The target is an AMP-binding enzyme C-terminal domain-containing protein from unclassified Candidatus Hydrogenedentes. Its binding site spans the end of a helix, a largely hydrophobic patch of strands and the surrounding loops.

Target sequence: MFKTGGENVFPCEIETVLEAHPAVLYSAVIAAPDNIYDEVAHAHVMVVPGAKVTVEELEAWCREHLASFRVPRILRIHPSLPLLASGKVDKLRLREMTEET

The binder is a 124-residue nanobody, starting from: QVQLVESVGGLVQPGDSLRLSCAASGPNFDKYNMAWFRQVPGKEREFVSHINVIGSPLYADSVEGRFTISRDSAKRTVYLQMNTLAPEDTAAYYCAAINARGYLRGGGPPNISWGQGTLVTVSS

Backbone model:
Amino acid sequence: MFKTGGENVFPCEIETVLEAHPAVLYSAVIAAPDNIYDEVAHAHVMVVPGAKVTVEELEAWCREHLASFRVPRILRIHPSLPLLASGKVDKLRLREMTEET
Amino acid sequence: QVQLVESVGGLVQPGDSLRLSCAASGPNFDKYNMAWFRQVPGKEREFVSHINVIGSPLYADSVEGRFTISRDSAKRTVYLQMNTLAPEDTAAYYCAAINARGYLRGGGPPNISWGQGTLVTVSS
């Protein structure tokens, strides 16, 4: 859980909405610093190989299914996401990868 | 580990229909997204269809309107109904199981388990 402009945001609620999209395999929502809202949602998505889906389509999907303060500020499609041995997304590693260049 | 066994494919004529099935072994079938890919010799394996854990389907443009994917949790089986088959649909068809969250072992890409493949031939 983190807060966006004083509202509680639960990454798993956003991830559930994203993964309901038929092109989405995995997602991870992490909190990112924001000058105005303290923290905002960044969404990182792996899609079905060979599927034709755009960032704009996934953003529209989120706006359709989430309250506006829960909609990710940034959504990125990745060829792969870092995984734990359990097969779950390694959010700590993902944060490190996206903060480094 | 999930193991996948596709049904026997076949030789059919243009315009025919064929239904493929893929039986999954082991528990937790409901935790896997299921997919079909196909491969023509000398080409890369291409996406055909995907069905997520809640039953929402996705199709490649080349098969949309002709193919239908479905799943049956009680039988731990995914199906591909292929209608209006054409010679360009001739390929080896592969079932795939994709862990939606947390059921595939180990790290690293890709988290896809593959069946052995089954040949579908549409005569020209």

Each chain is numbered sequentially, not by an antibody scheme. All structures and effects come from comparing computer predictions, not from measurement.

In the starting design, our first baseline, H50 and N52 of CDR2 hydrogen-bond to the backbone of target P22 and A20, respectively. Framework F47 rests on target V48 and G50. In CDR3, I98 covers target L25, R101 forms a salt bridge with target E15, and L104 shares a backbone hydrogen bond with target G87.

Our model suggests that H50Y+L58Y+L104I severely hinders recognition of the target. No reliable pose emerges. In the baseline, H50 and L58 both sit against the target's P22 loop, where two tyrosines may be too bulky, though L104I could also contribute.

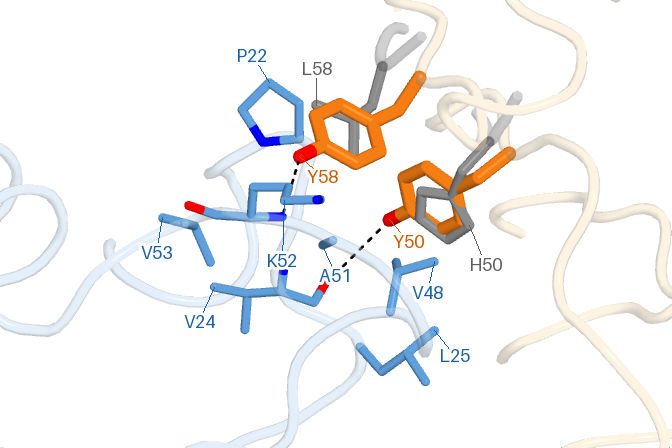
H50Y and L58Y near target P22, L25 and V48, with old side chains gray, new ones orange and target residues blue. The close-ups each come from a single predicted structure, whose polar contacts are dashed; the text goes by what most predictions agree on, which may be fewer bonds.

Status of R101S+P109Q: predicted affinity diminished versus the baseline. Serine can neither reach nor neutralize target E15 as arginine does, while CDR3's P109 has only a faint contact with target S80 to lose. The lost charge is the likelier cause, but the new pose is uncertain.

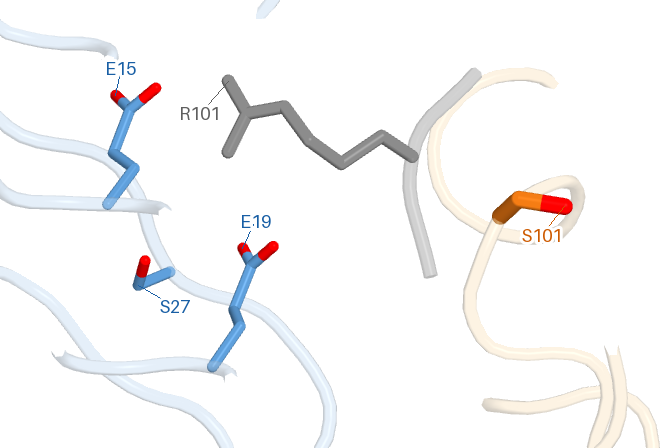
R101S near target E15, E19 and S27.

Between the baseline and the L104Y+G106S+G107W variant, neither is predicted to bind better. Y104 loses the backbone bond to target G87, while S106 and W107 merely brush target L83. The added rings find no firm packing, and the baseline stays.

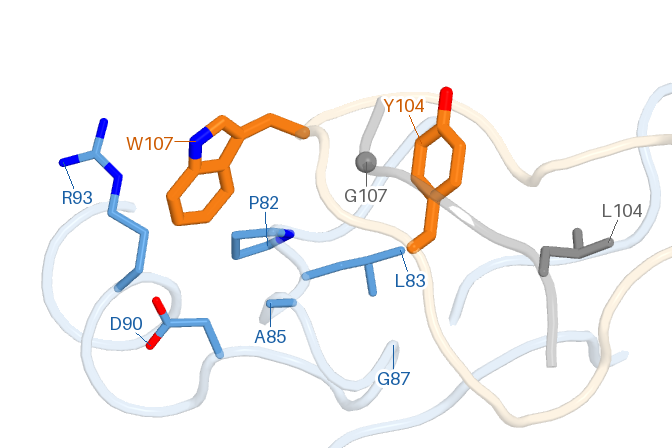
G107W and L104Y near target P82, L83 and G87, with the old binder laid onto the new pose.

Modelling suggests that A100F+G102Q+N111H leaves recognition about the same. In CDR3, F100 packs against target L25, Y26 and M46, far beyond alanine's light touch, while Q102 and H111 make no lasting contact. The pose shifts and N52 loses its bond to target A20, perhaps cancelling the gain. These edits are not kept.

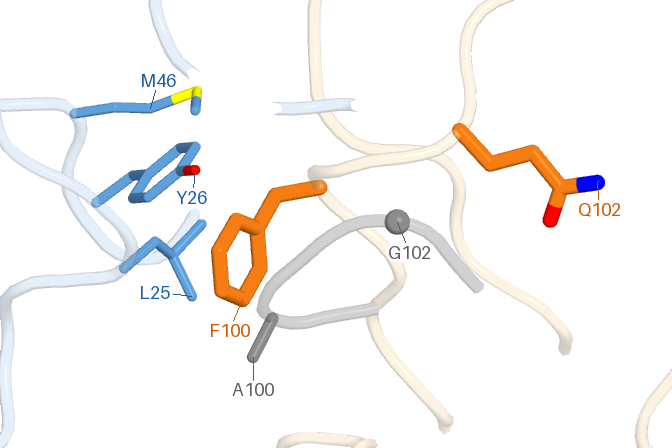
A100F and G102Q with target L25, Y26 and M46, the old binder overlaid on the new pose.

With H50R+L58V, predicted affinity falls far below the baseline. The binder cannot be placed reliably. A long, charged arginine may fail to reproduce histidine's bond to target P22, and valine has less reach than leucine toward target P22 and A23.

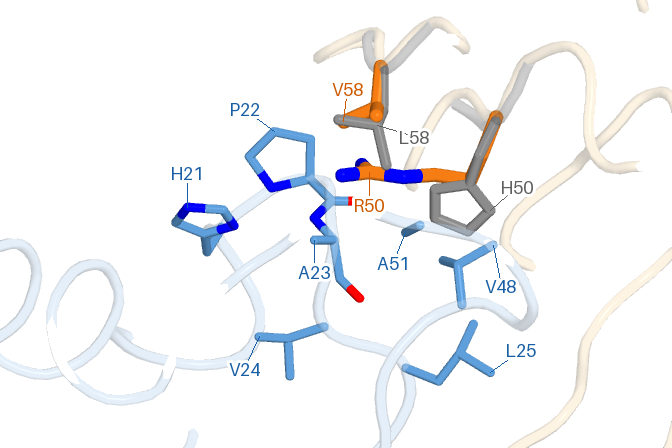
H50R and L58V laid onto the earlier pose, near target P22, A23 and L25.

Of the baseline and the N52M+L104G variant, the better predicted binder is the baseline, by far. The variant has no trustworthy pose. Methionine lacks the amide that bonds to target A20, and glycine may loosen CDR3 where it meets target G87.

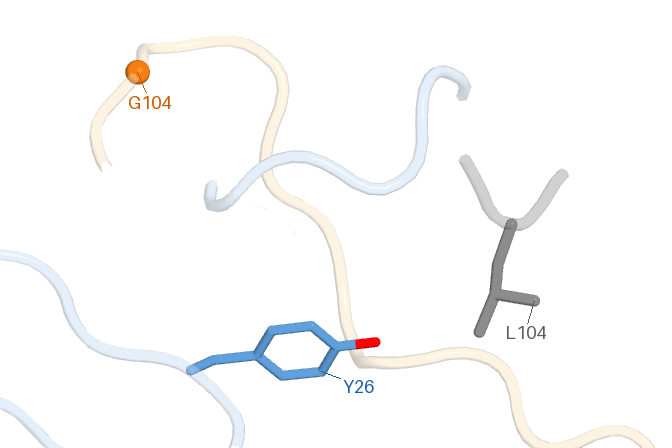
L104G laid onto the earlier pose, near target Y26.

Our model suggests that N52E+G107D greatly weakens recognition. It finds no convincing complex. Glutamate cannot donate a hydrogen bond as N52 probably does to target A20, and aspartate brings charge to where G107 skims the nonpolar target L83, L84 and A85.

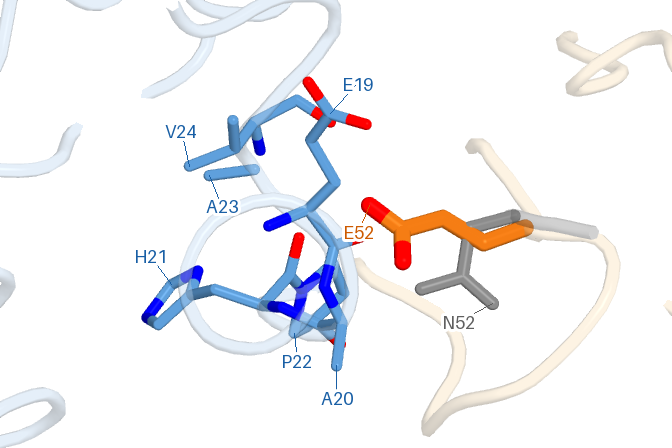
N52E laid onto the earlier pose, near target E19, A20 and P22.

Status of N52S+S56G+G102I: predicted affinity sharply diminished. Serine may be too short to bond to target A20, glycine removes the side chain lying on target P22, and isoleucine adds bulk near target G87. Without a dependable pose, these remain inferences.

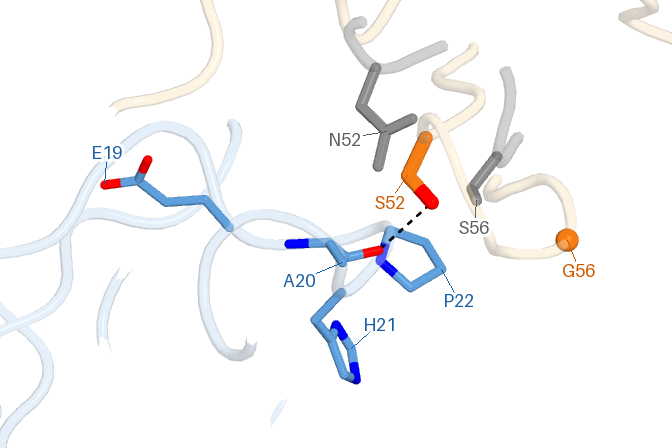
N52S and S56G beside target E19 through P22.

Between the baseline and the N33H+S56G+P109Q variant, the prediction favors the variant. In CDR1, the H33 ring packs against target L25, which asparagine only grazed. Q109 hydrogen-bonds to the backbone of target P79, using a donor that proline lacks, and binder Y103 settles on target S86 and G87. G56 eases off target P22. S56G and P109Q each appear in an earlier losing variant, so a losing combination need not condemn every member. All three edits enter the baseline.

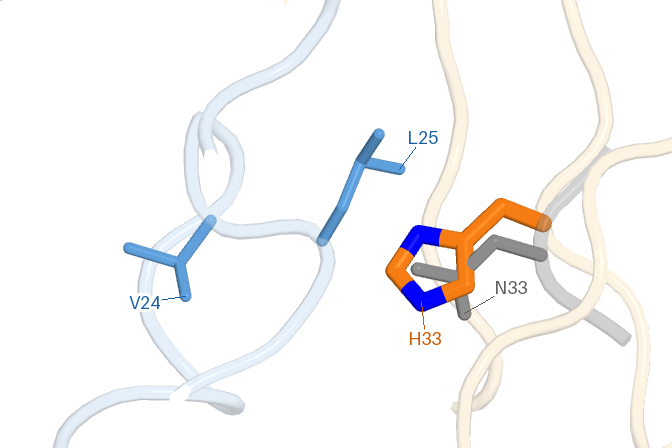
N33H beside target V24 and L25.

The model indicates that A100V+L104F hinders recognition. V100 gains packing with target L25, Y26 and M46. However, L104 now lies against target Y26 and L83 as well as bonding to G87, and phenylalanine keeps only a trace of the L83 contact. That loss, along with Y103's packing, may outweigh the gain.

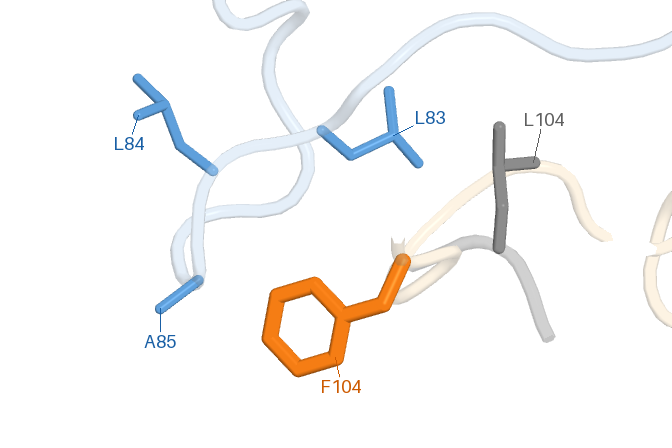
L104F near target L83, L84 and A85, with the old binder laid onto the new pose.

With L58I+G102A+G108S, computed affinity drops below the baseline. I58 holds target P22 and A23 but gives up V48. A102 and S108 make only slight contacts, and L104's bond to target G87 disappears, possibly because replacing two glycines reshapes CDR3.

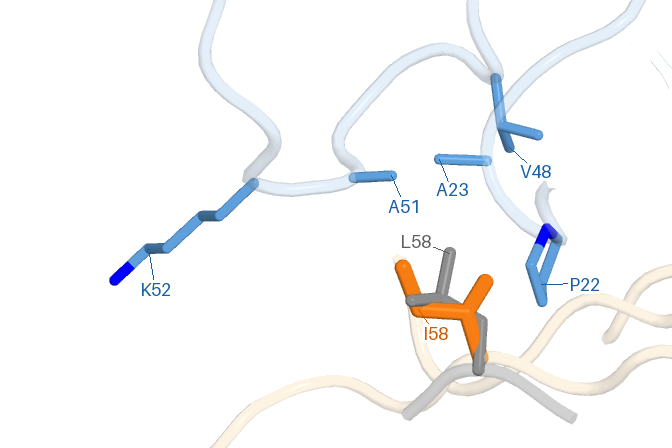
L58I near target P22, A23 and V48.

Of the baseline and the R101S+G108P variant, the baseline is expected to bind far better. R101 now pairs with both target E15 and E19 and leans on Y26, whereas serine only grazes target G87. P108 makes little contact, the pose moves, and binder Y103 and L104 lose packing.

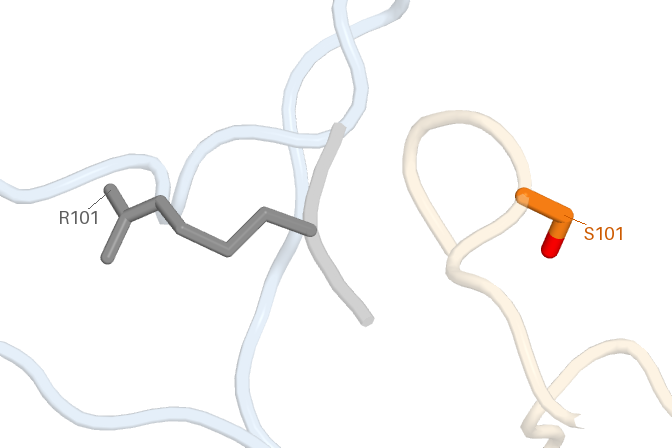
R101S, with the old binder laid onto the new pose and no target residue close enough to draw.

Our model suggests that A100V+P110V strongly hinders recognition. CDR3's P110 sits on target L25 and M46, while valine there scarcely reaches L25 and P49. V100 again gains packing, but Y103's packing and L104's bond to target G87 go. Hydrophobic character alone seems insufficient at 110.

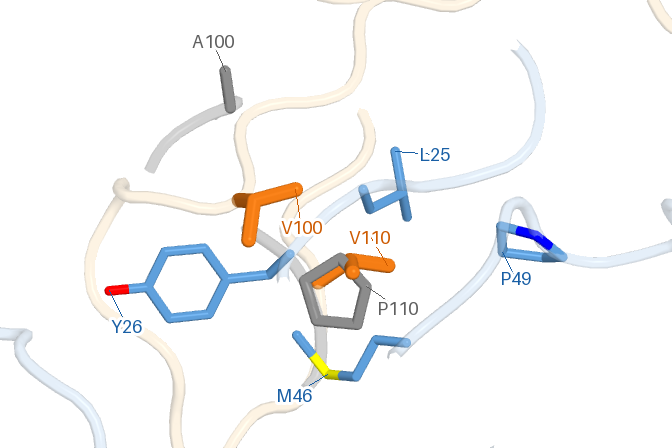
P110V and A100V near target L25, Y26, M46 and P49.

Status of R101S+Q109G: predicted affinity greatly diminished. The salt bridges to target E15 and E19 vanish, as does the hydrogen bond to target P79. Removing two polar anchors may explain why the pose shifts and binder Y103 and L104 lose packing.

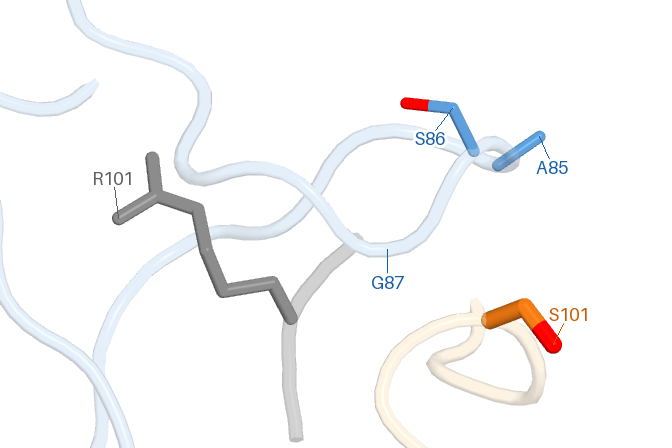
R101S near target A85, S86 and G87, with the old binder laid onto the new pose.

Between the baseline and the A100W+R101N variant, the baseline is much the better predicted binder. No credible pose is found. Tryptophan may crowd target L25 and Y26, and the short, neutral asparagine cannot replace arginine's salt bridges.

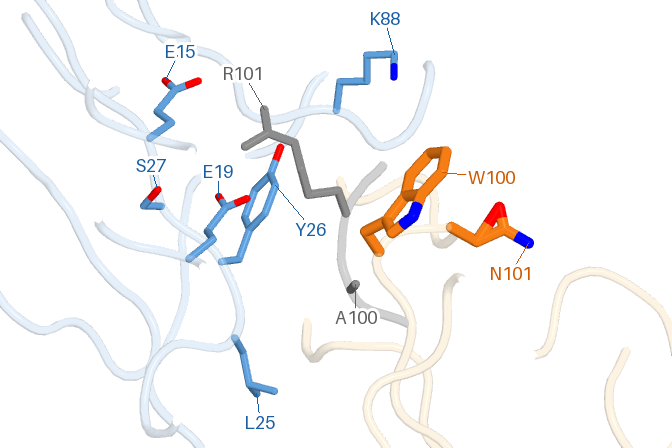
A100W and R101N laid onto the earlier pose, near target E15, E19, L25 and Y26.

Modelling suggests that R101S+L104F weakens recognition. Neither new residue holds a steady contact, so the salt bridges and leucine's grip on target Y26, L83 and G87 are lost. Binder A100 gains packing and a backbone hydrogen bond with target Y26, apparently too little to compensate.

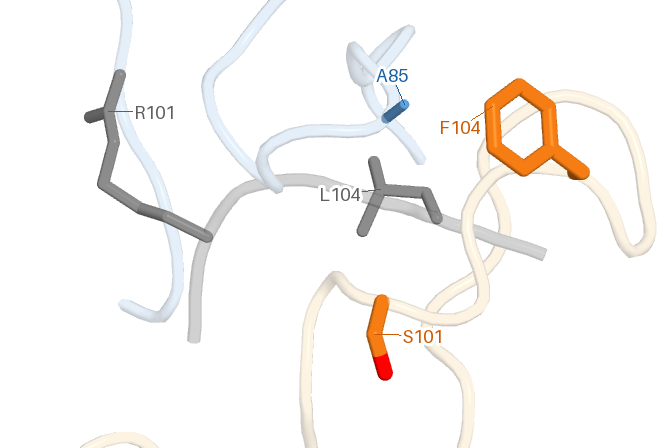
L104F and R101S with target A85, the old binder overlaid on the new pose.

With P57T+G106R, predicted affinity improves over the baseline. The contacts do not explain why. T57 in CDR2 brushes target P22 just as proline did, and R106 has no stable partner. Binder F47 gains target A51, while Y103's packing and L104's bond to target G87 are lost, so those two appear dispensable. Both edits are carried forward.

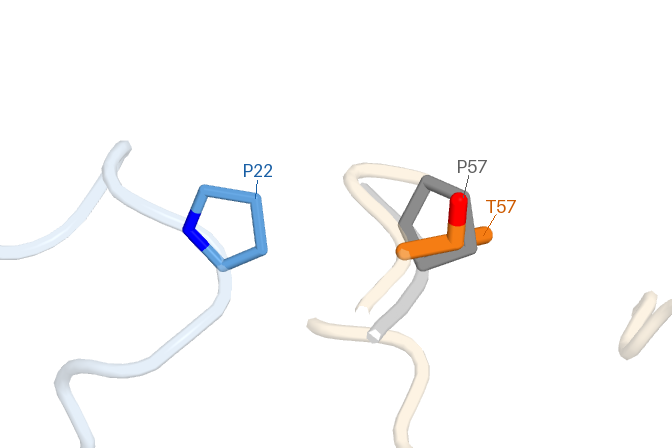
P57T beside target P22.

Of the baseline and the Y103E+G108P variant, the model strongly prefers the baseline. Position 103 has no steady contact either way, but G108 now shares a backbone hydrogen bond with target L81. Proline, rigid and lacking an amide hydrogen, loses it. L104 also leaves target L83 and P110 leaves target L25, suggesting a distorted loop, though the new charge may matter too.

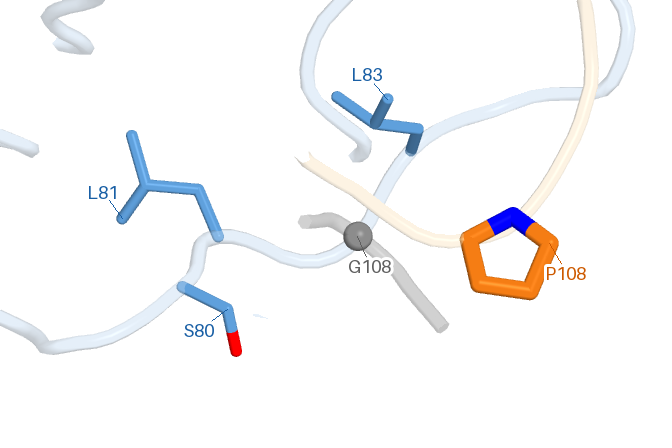
G108P near target S80, L81 and L83.

Our model suggests that G107S+P110L enhances recognition. L110 retains proline's packing with target L25 and M46, and its longer side chain may fit this patch better than the valine tried earlier. S107, like glycine, only skims target S80 and L81. Binder F37 gains packing with target P49, and H50 with target L25, although R101 loses its bridge to target E15. Both edits are kept, and neither can be credited alone.

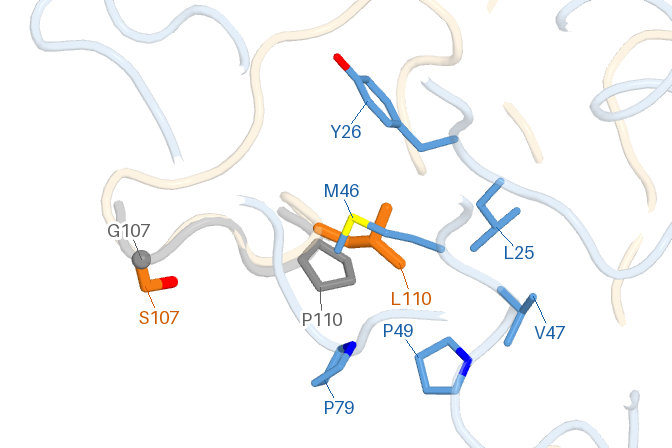
P110L and G107S with target L25, M46, P49 and P79.

The best design overall carries N33H+S56G+P57T+G106R+G107S+P109Q+P110L. It has a confidently modelled interface and is predicted to bind far better than the start.

Its sequence: QVQLVESVGGLVQPGDSLRLSCAASGPNFDKYHMAWFRQVPGKEREFVSHINVIGGTLYADSVEGRFTISRDSAKRTVYLQMNTLAPEDTAAYYCAAINARGYLRRSGQLNISWGQGTLVTVSS

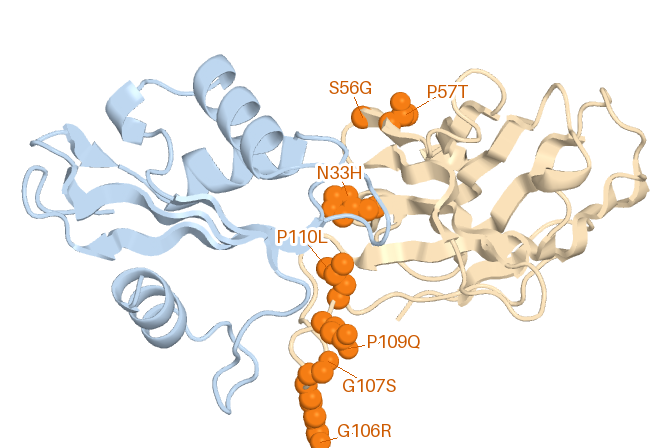
The final complex, with the target pale blue, the binder pale orange and side chains that differ from the start as orange spheres.

The predictions favor a binder that covers the target's hydrophobic strands with medium-sized side chains: H33, H50, I98 and L110 around target L25, and L104 against target Y26, M46 and L81. Binder I54 and L58 extend that cover over target A20, P22 and A23. In the framework, aromatic F37 and F47 meet the target loop from V48 to A51, and D61 pairs with target K52.

They also favor hydrogen bonds to the target's backbone, from binder H50 to P22, N52 to A20 and G108 to L81. Arginine is the safer choice at 101, since every variant replacing it fares worse, even though its bridge to target E15 is absent from the best design. Because edits always come in groups, the warnings are tentative. Extra aromatic bulk at 100, 104 or 107 brings no predicted gain, and the predictions argue against valine at 110 and against replacing H50, N52, L58 or G108.